Biochemist: The target is a bacterial SCP2 sterol-binding domain-containing protein.

Target sequence: MTTCIYPMPEWLEESKKLYDSTFEKKLKKISGHYAYQIKAEPAWGIDKDLFQCAIMDVGKLIELKFYTEEEAQKDADFIMAASAPVWKNILTKADKFVAAFMARRIKLGKGNPVKALALGPYAGTMVESLTQVELVFPDDLSPEELEKFKVSFAEYREKAGV

Starting minibinder: RKLSRREIREVIRRLERKEDALVRKFGPGIRLILRTILHILREIENDPDLDEDEADAWRNFVDEILEAAA

Backbone model:
Amino acid sequence: MTTCIYPMPEWLEESKKLYDSTFEKKLKKISGHYAYQIKAEPAWGIDKDLFQCAIMDVGKLIELKFYTEEEAQKDADFIMAASAPVWKNILTKADKFVAAFMARRIKLGKGNPVKALALGPYAGTMVESLTQVELVFPDDLSPEELEKFKVSFAEYREKAGV
Amino acid sequence: RKLSRREIREVIRRLERKEDALVRKFGPGIRLILRTILHILREIENDPDLDEDEADAWRNFVDEILEAAA
């Protein structure tokens, strides 16, 4: 099992590699360009908002990567925004997507609520597809690990322009 | 898990009975969401080629919504 530090790009890269036909079948009703906006969390090394984008075509995962805000606003069908701790709770199954959405902990920044709603029945499977790696979160790192992560992630963001 | 058309109708009725309570708890914006879910469930129920896996996924989602309100 590969270990990744949320939200280093290796998390998305490995999740895409592990995304197989069992997910494709379960998510066959899902098509679209989904943006998950991770709001800045400076204590976690996330200095500005981050846009995690997935392109899905009849359950096939075409693309899973970080976009710039401009790219996400232009290309995404929806943008669902929440803080990094909120996304952590969903990814660790401490909270359910629908509960967070209904309580307004996840906000729809772009798109039609009807299209966003179509994810609801499949949110658990989407979480499974993103957690086949062991996902470690910045607030659970030692101070030394956190500083190394902050340097690495800042370098990635500068290089990638995200 | 196999879901009959009668069971889908029961899911629809359960959500209909809770619509006002859910709106009270989560605010008026939720009503559009709930009515959209009801429309989707009716489309699934009326499909001559019933997709039992899709029906089960939506039934479970309704259960999650009702649980969130409890």
């Amino acid at each position: 099992m590969t270990t990744c530090i949320y939200p280093m790009p290796e998390w998305l890269e490995e999740s895409k590699k592990l995304y197989d036909s069992t997910f494709e079948k379960k998510l066959k009703k899902i098509s679209g360009h989904y943006a998950y906006q991770i709001k800045a969390e400076p204590a976690w090394g996330i200095d500005k908002d981050l846009f995690q984008c997935a392109i899905m075509d009849v359950g096939k995962l075409i693309e899973l990567k970080f976009y710039t805000e401009e790219e996400a606003q232009k290309d995404a069908d929806f943008i669902m925004a929440a803080s990094a701790p909120v996304w952590k709770n969903i990814l660790t199954k401490a909270d359910k997507f629908v509960a967070a959405f209904m309580a307004r902990r996840i906000k729809l920044g772009k798109g039609n609520p009807v299209k966003a709603l179509a994810l609801g029945p499949y949110a658990g499977t989407m979480v499974e597809s993103l957690t086949q790696v062991e996902l470690v979160f910045p607030d659970d790192l030692s101070p030394e690990e956190l500083e190394k992560f902050k340097v690495s992630f800042a370098e990635y963001r500068e290089k990638a322009g995200v | 898990r196999k879901l009959s058309r009668r069971e889908i109708r029961e899911v629809i009725r359960r959500l209909e009975r809770k619509e006002d309570a859910l709106v009270r708890k989560f605010g008026p914006g939720i009503r559009l969401i709930l009515r959209t879910i009801l429309h989707i469930l009716r489309e699934i129920e009326n499909d001559p080629d019933l997709d039992e896996d899709e029906a089960d996924a939506w039934r479970n989602f309704v259960d999650e919504i009702l649980e969130a309100a409890a």

Structural biologist: All structures and binding effects here are predicted from modelled interfaces, not measured.

Biochemist: Can I order binder variant I33L/F61A without worrying about losing binding?

Structural biologist: No, predicted binding drops sharply. In the baseline, I33 on helix 2 touches target L117, while F61 on helix 3 covers target V98, L117, G120 and P121. The variant finds no reliable placement. Losing the ring probably leaves a hydrophobic gap, though either change could contribute.

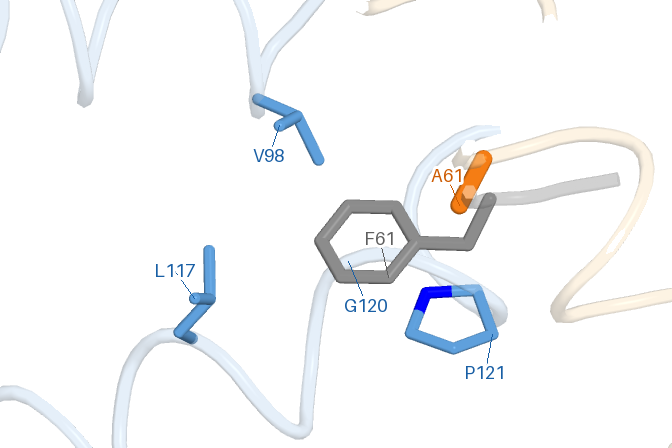
F61A near target V98, L117, G120 and P121, with the old side chain gray, the new orange and target residues blue. The close-ups each come from a single predicted structure, whose polar contacts are dashed; the text goes by what most predictions agree on, which may be fewer bonds.

Biochemist: Is A57I an improvement or a regression?

Structural biologist: Neither; it is predicted to perform on par. On helix 3, alanine touches target Y122, and isoleucine also reaches P121. The extra bulk fits without evident benefit, so alanine stays.

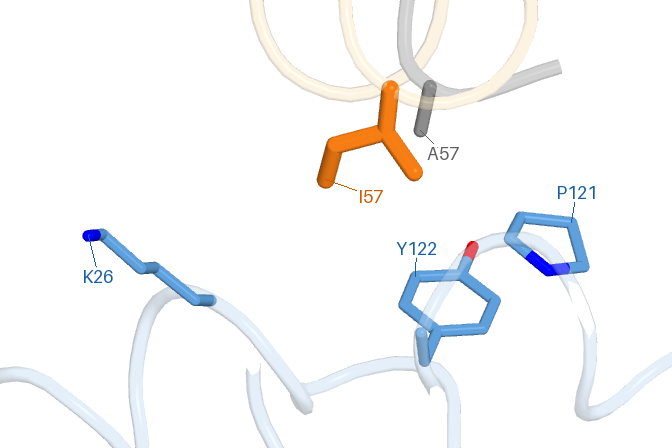
A57I beside target K26, P121 and Y122.

Biochemist: Is it true that F61L/E64I leaves binding unaffected?

Structural biologist: No, modelled binding falls steeply, with no dependable binding geometry. F61 loses its ring, and E64, lying against target K96 from helix 3, loses its charge. This step cannot separate their effects.

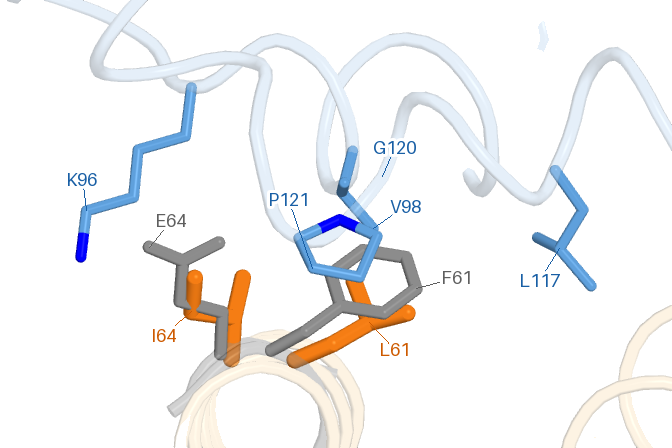
F61L/E64I with target K96, V98, L117, G120 and P121.

Biochemist: Tell me plainly whether E64S helps or harms.

Structural biologist: It harms predicted binding badly, leaving the placement uncertain. Serine is short and neutral, so I infer that target K96 favors an acidic neighbor.

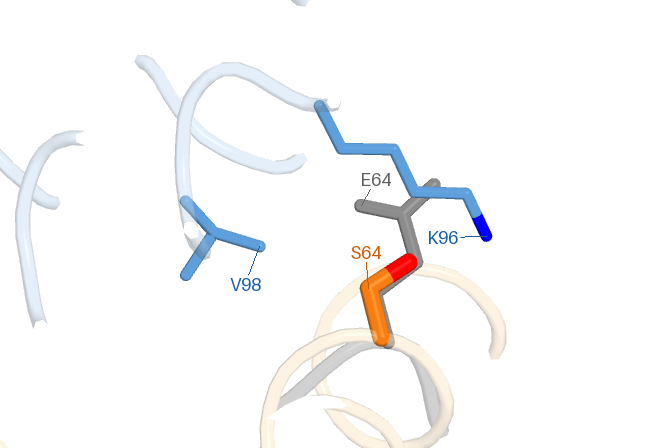
E64S near target K96 and V98.

Biochemist: Does F26L disrupt association with the target?

Structural biologist: Yes, severely in the prediction, which yields no convincing complex. F26 on helix 1 rests on target M102 and A103. Leucine is also hydrophobic, but may lack the ring's reach and flat surface.

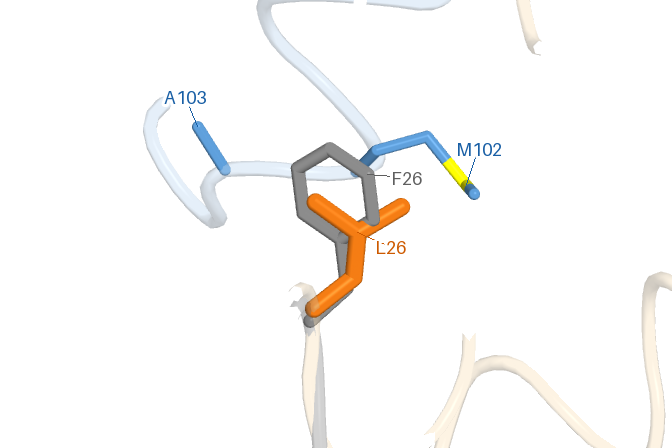
F26L, overlaid on the earlier design's pose, beside target M102 and A103.

Biochemist: Characterise the outcome of F61D/E67F.

Structural biologist: Greatly impaired predicted binding, without a settled orientation. E67 on helix 3 only grazes target K96, whereas aspartate 61 would put a charge against the hydrophobic patch around target V98. I suspect the latter, but it isn't isolated.

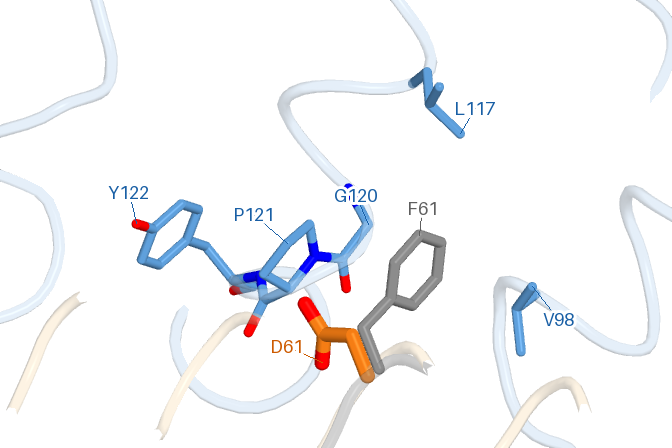
F61D, overlaid on the earlier design's pose, with target V98, L117, G120, P121 and Y122.

Biochemist: Can I safely order E54L/A57F?

Structural biologist: No, expect much weaker binding; the model cannot place it reliably. Leucine cannot keep the salt bridge from E54, on helix 3, to target K29. Phenylalanine might also crowd target Y122, even though isoleucine fits there.

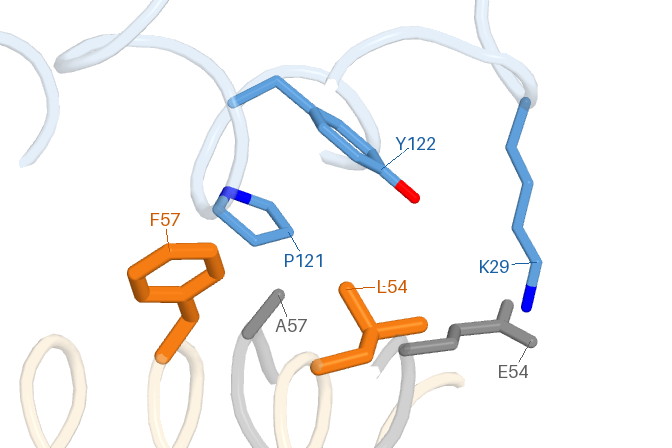
E54L/A57F near target K29, P121 and Y122.

Biochemist: Is A57Y/E64R an improvement or a regression?

Structural biologist: A large predicted regression, with no trustworthy arrangement. Arginine could repel target K96, and tyrosine could crowd target Y122. Since changing 64 alone can be this costly, we cannot convict the ring at 57.

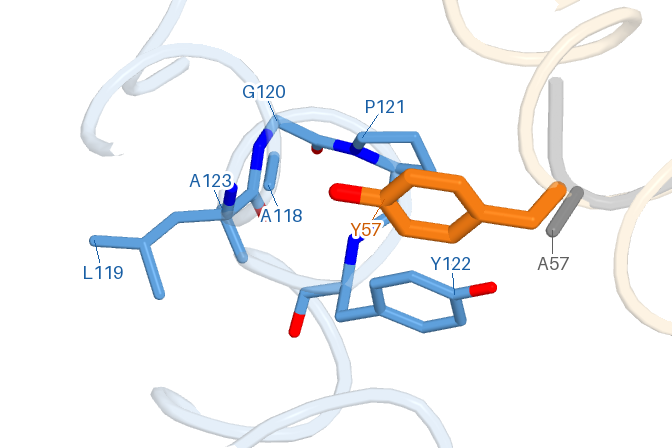
A57Y, overlaid on the earlier design's pose, near target G120, P121 and Y122.

Biochemist: Would I30E leave binding unaffected?

Structural biologist: Yes, essentially, by prediction. On helix 2, glutamate keeps isoleucine's contact with target M102 and adds a salt bridge to R104. Binder I40 gains contact with target V114, L117 and A118, but A57 loses target Y122 and F61 loses target L117. These shifts may cancel, and the baseline keeps I30.

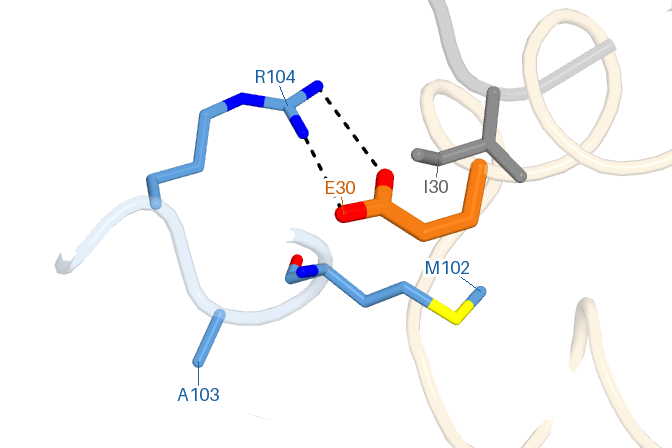
I30E beside target M102, A103 and R104.

Biochemist: Does I33L/F61D help or harm?

Structural biologist: It harms heavily in the model, and no clear docking emerges. Both original residues touch target L117. Burying aspartate there is plausibly costly, though the reshaped side chain at 33 may contribute.

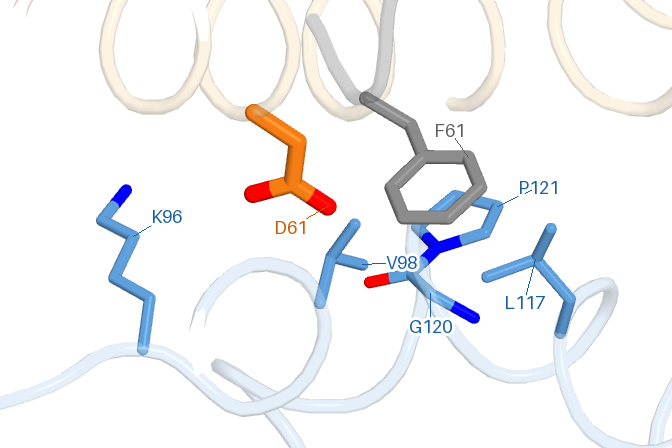
F61D with target K96, V98, L117, G120 and P121.

Biochemist: Does F61L alone disrupt association?

Structural biologist: Yes, predicted association weakens, though less than with F61L/E64I. Leucine holds target V98, G120 and P121 but loses L117. The ring seems to fill this patch better, and the comparison suggests E64I adds its own damage.

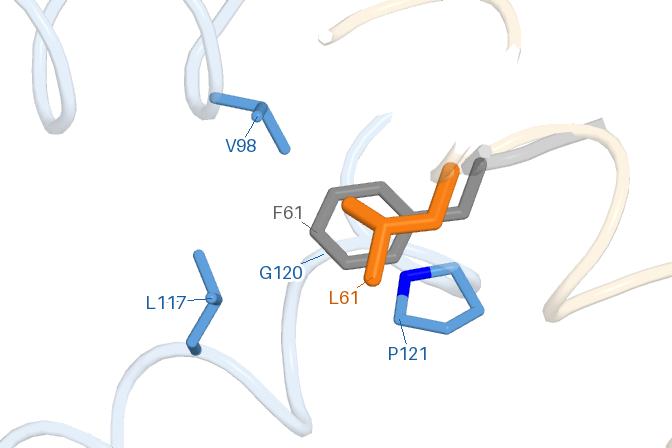
F61L against target V98, L117, G120 and P121.

Biochemist: Characterise E64D.

Structural biologist: Predicted binding is about unchanged. Aspartate keeps the contact with target K96 and forms a salt bridge to it. Alongside the serine result, that suggests charge matters more than length. The baseline is still the starting design.

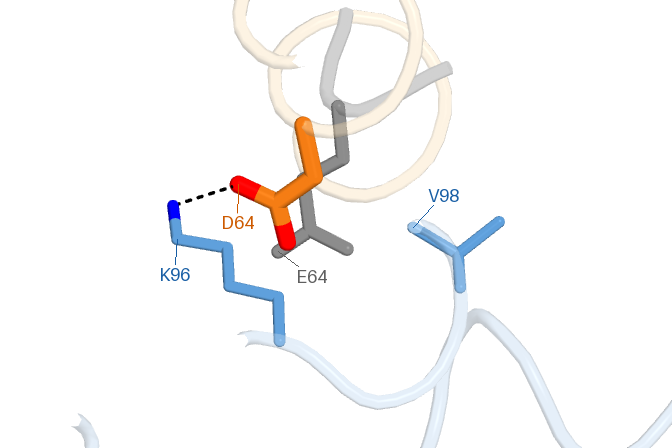
E64D near target K96 and V98.

Biochemist: Can I order V11Q without losing binding?

Structural biologist: Yes, binding is predicted to improve, and this becomes the baseline. Neither valine nor glutamine at this helix 1 position touches the target consistently, so contacts don't explain the gain. Glutamine generally suits helices better than valine, which might matter.

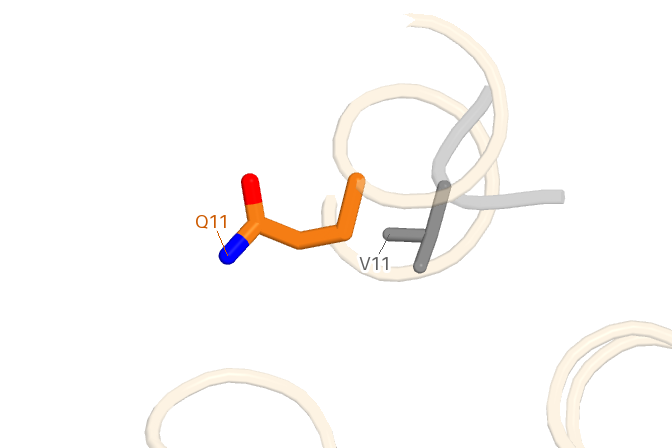
V11Q, with no target residue close enough to draw.

Biochemist: Is E54D/W58H an improvement or a regression over that baseline?

Structural biologist: A predicted improvement, and both changes carry forward. E54 pairs with target K29; D54 instead forms a salt bridge to K28, rests against K29 and hydrogen-bonds to Y122. Nearby on helix 3, W58 touches target P121, while H58 also meets Y122. Binder I40 gains target L117 and A118, and I44 gains target K29, although F61 loses target L117. The smaller pair may let the helices seat better, but neither earns individual credit.

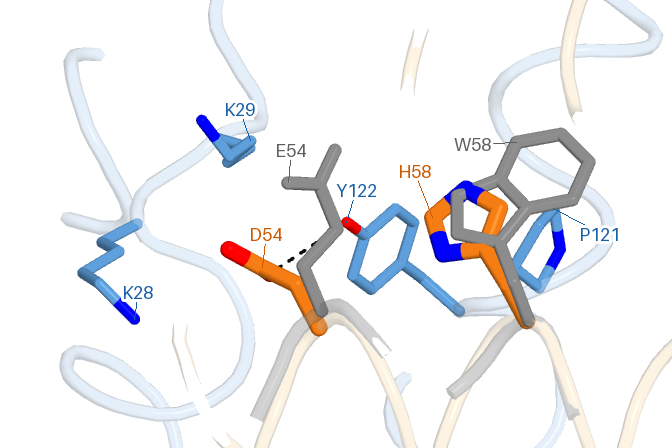
E54D/W58H with target K28, K29, P121 and Y122.

Biochemist: Is it true that I33L alone leaves binding unaffected?

Structural biologist: No, predicted binding drops. Both isomers touch target F101 and L117, but binder I44 loses target K29. Perhaps the different branching nudges helix 2; the local contacts offer no explanation. I33 stays.

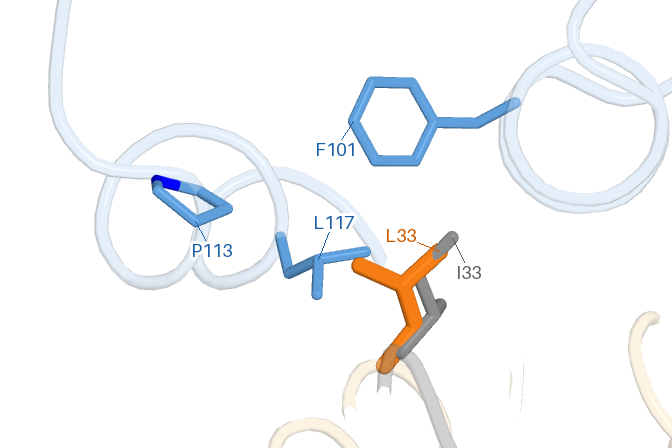
I33L near target F101, P113 and L117.

Biochemist: Tell me plainly whether T36S helps or harms.

Structural biologist: It harms modelled binding greatly. Threonine on helix 2 touches target V114 and L117; serine keeps only V114, and binder I44 loses target K29. Threonine's methyl group apparently supplies important hydrophobic packing.

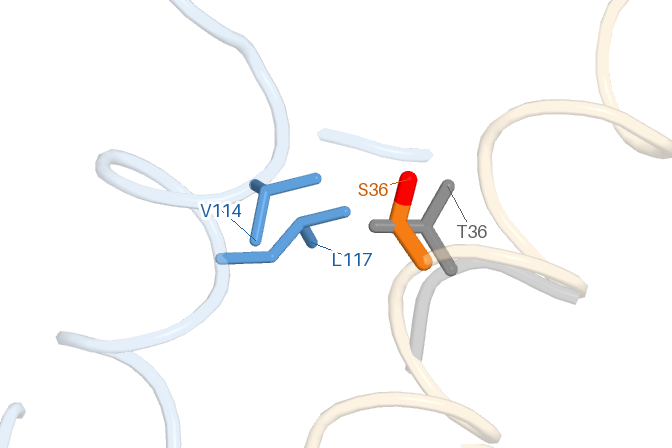
T36S beside target V114 and L117.

Biochemist: Does T36S/E52P disrupt association?

Structural biologist: Yes, the predicted loss is large. Serine again misses target L117, while position 52 on helix 3 has no lasting target contact as glutamate or proline. T36S alone is comparably damaging, so proline offers no evident rescue.

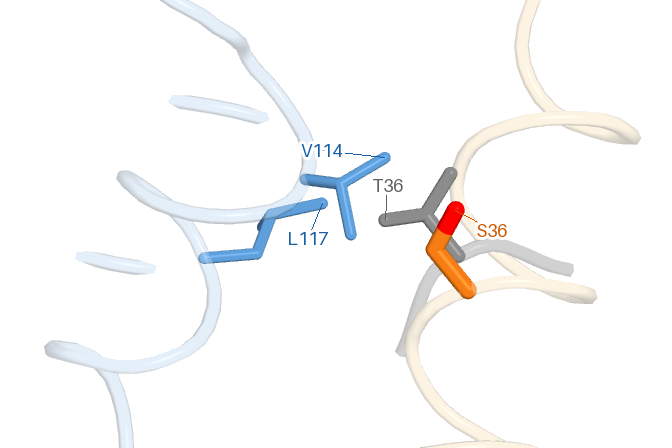
T36S with target V114 and L117.

Biochemist: Which design is best overall?

Structural biologist: V11Q/E54D/W58H, predicted to bind far better than the start, with a confidently modelled interface.

Final sequence: RKLSRREIREQIRRLERKEDALVRKFGPGIRLILRTILHILREIENDPDLDEDDADAHRNFVDEILEAAA

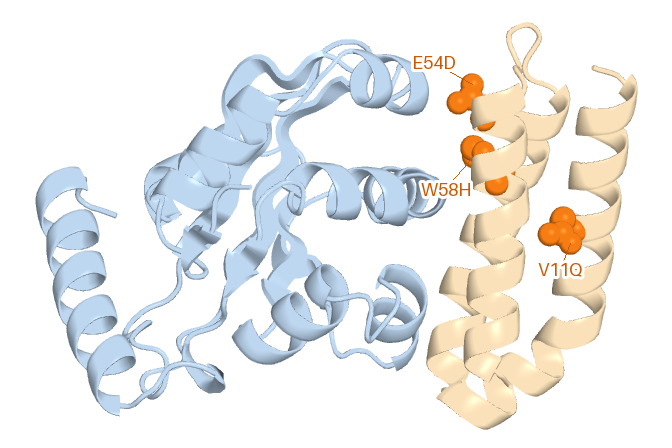
The final complex, with the target pale blue, the binder pale orange and side chains differing from the start as orange spheres.

Biochemist: What does this target want from a binder?

Structural biologist: The predictions favor a closely fitted hydrophobic center. They prefer phenylalanine at binder 26, against target M102 and A103, and at 61, against target V98, G120 and P121. They also prefer branched I33 and T36 around target L117, where binder I37 and I40 join them.

At the edges, they favor acids facing lysines: glutamate or aspartate at binder 64 beside target K96, and binder D47, D51, D53 and D54 toward target K25, K28 and K29. D54 and H58 are favored as a pair near target Y122, and Q11 away from the interface. Binder 30 tolerates glutamate and 57 tolerates isoleucine, without gain.

The predictions argue against shrinking 26, 36 or 61, swapping I33 for leucine, or removing the acid at 64. Charge at 61, rings at 57 and leucine at 54 also look risky, though they appear only alongside other changes.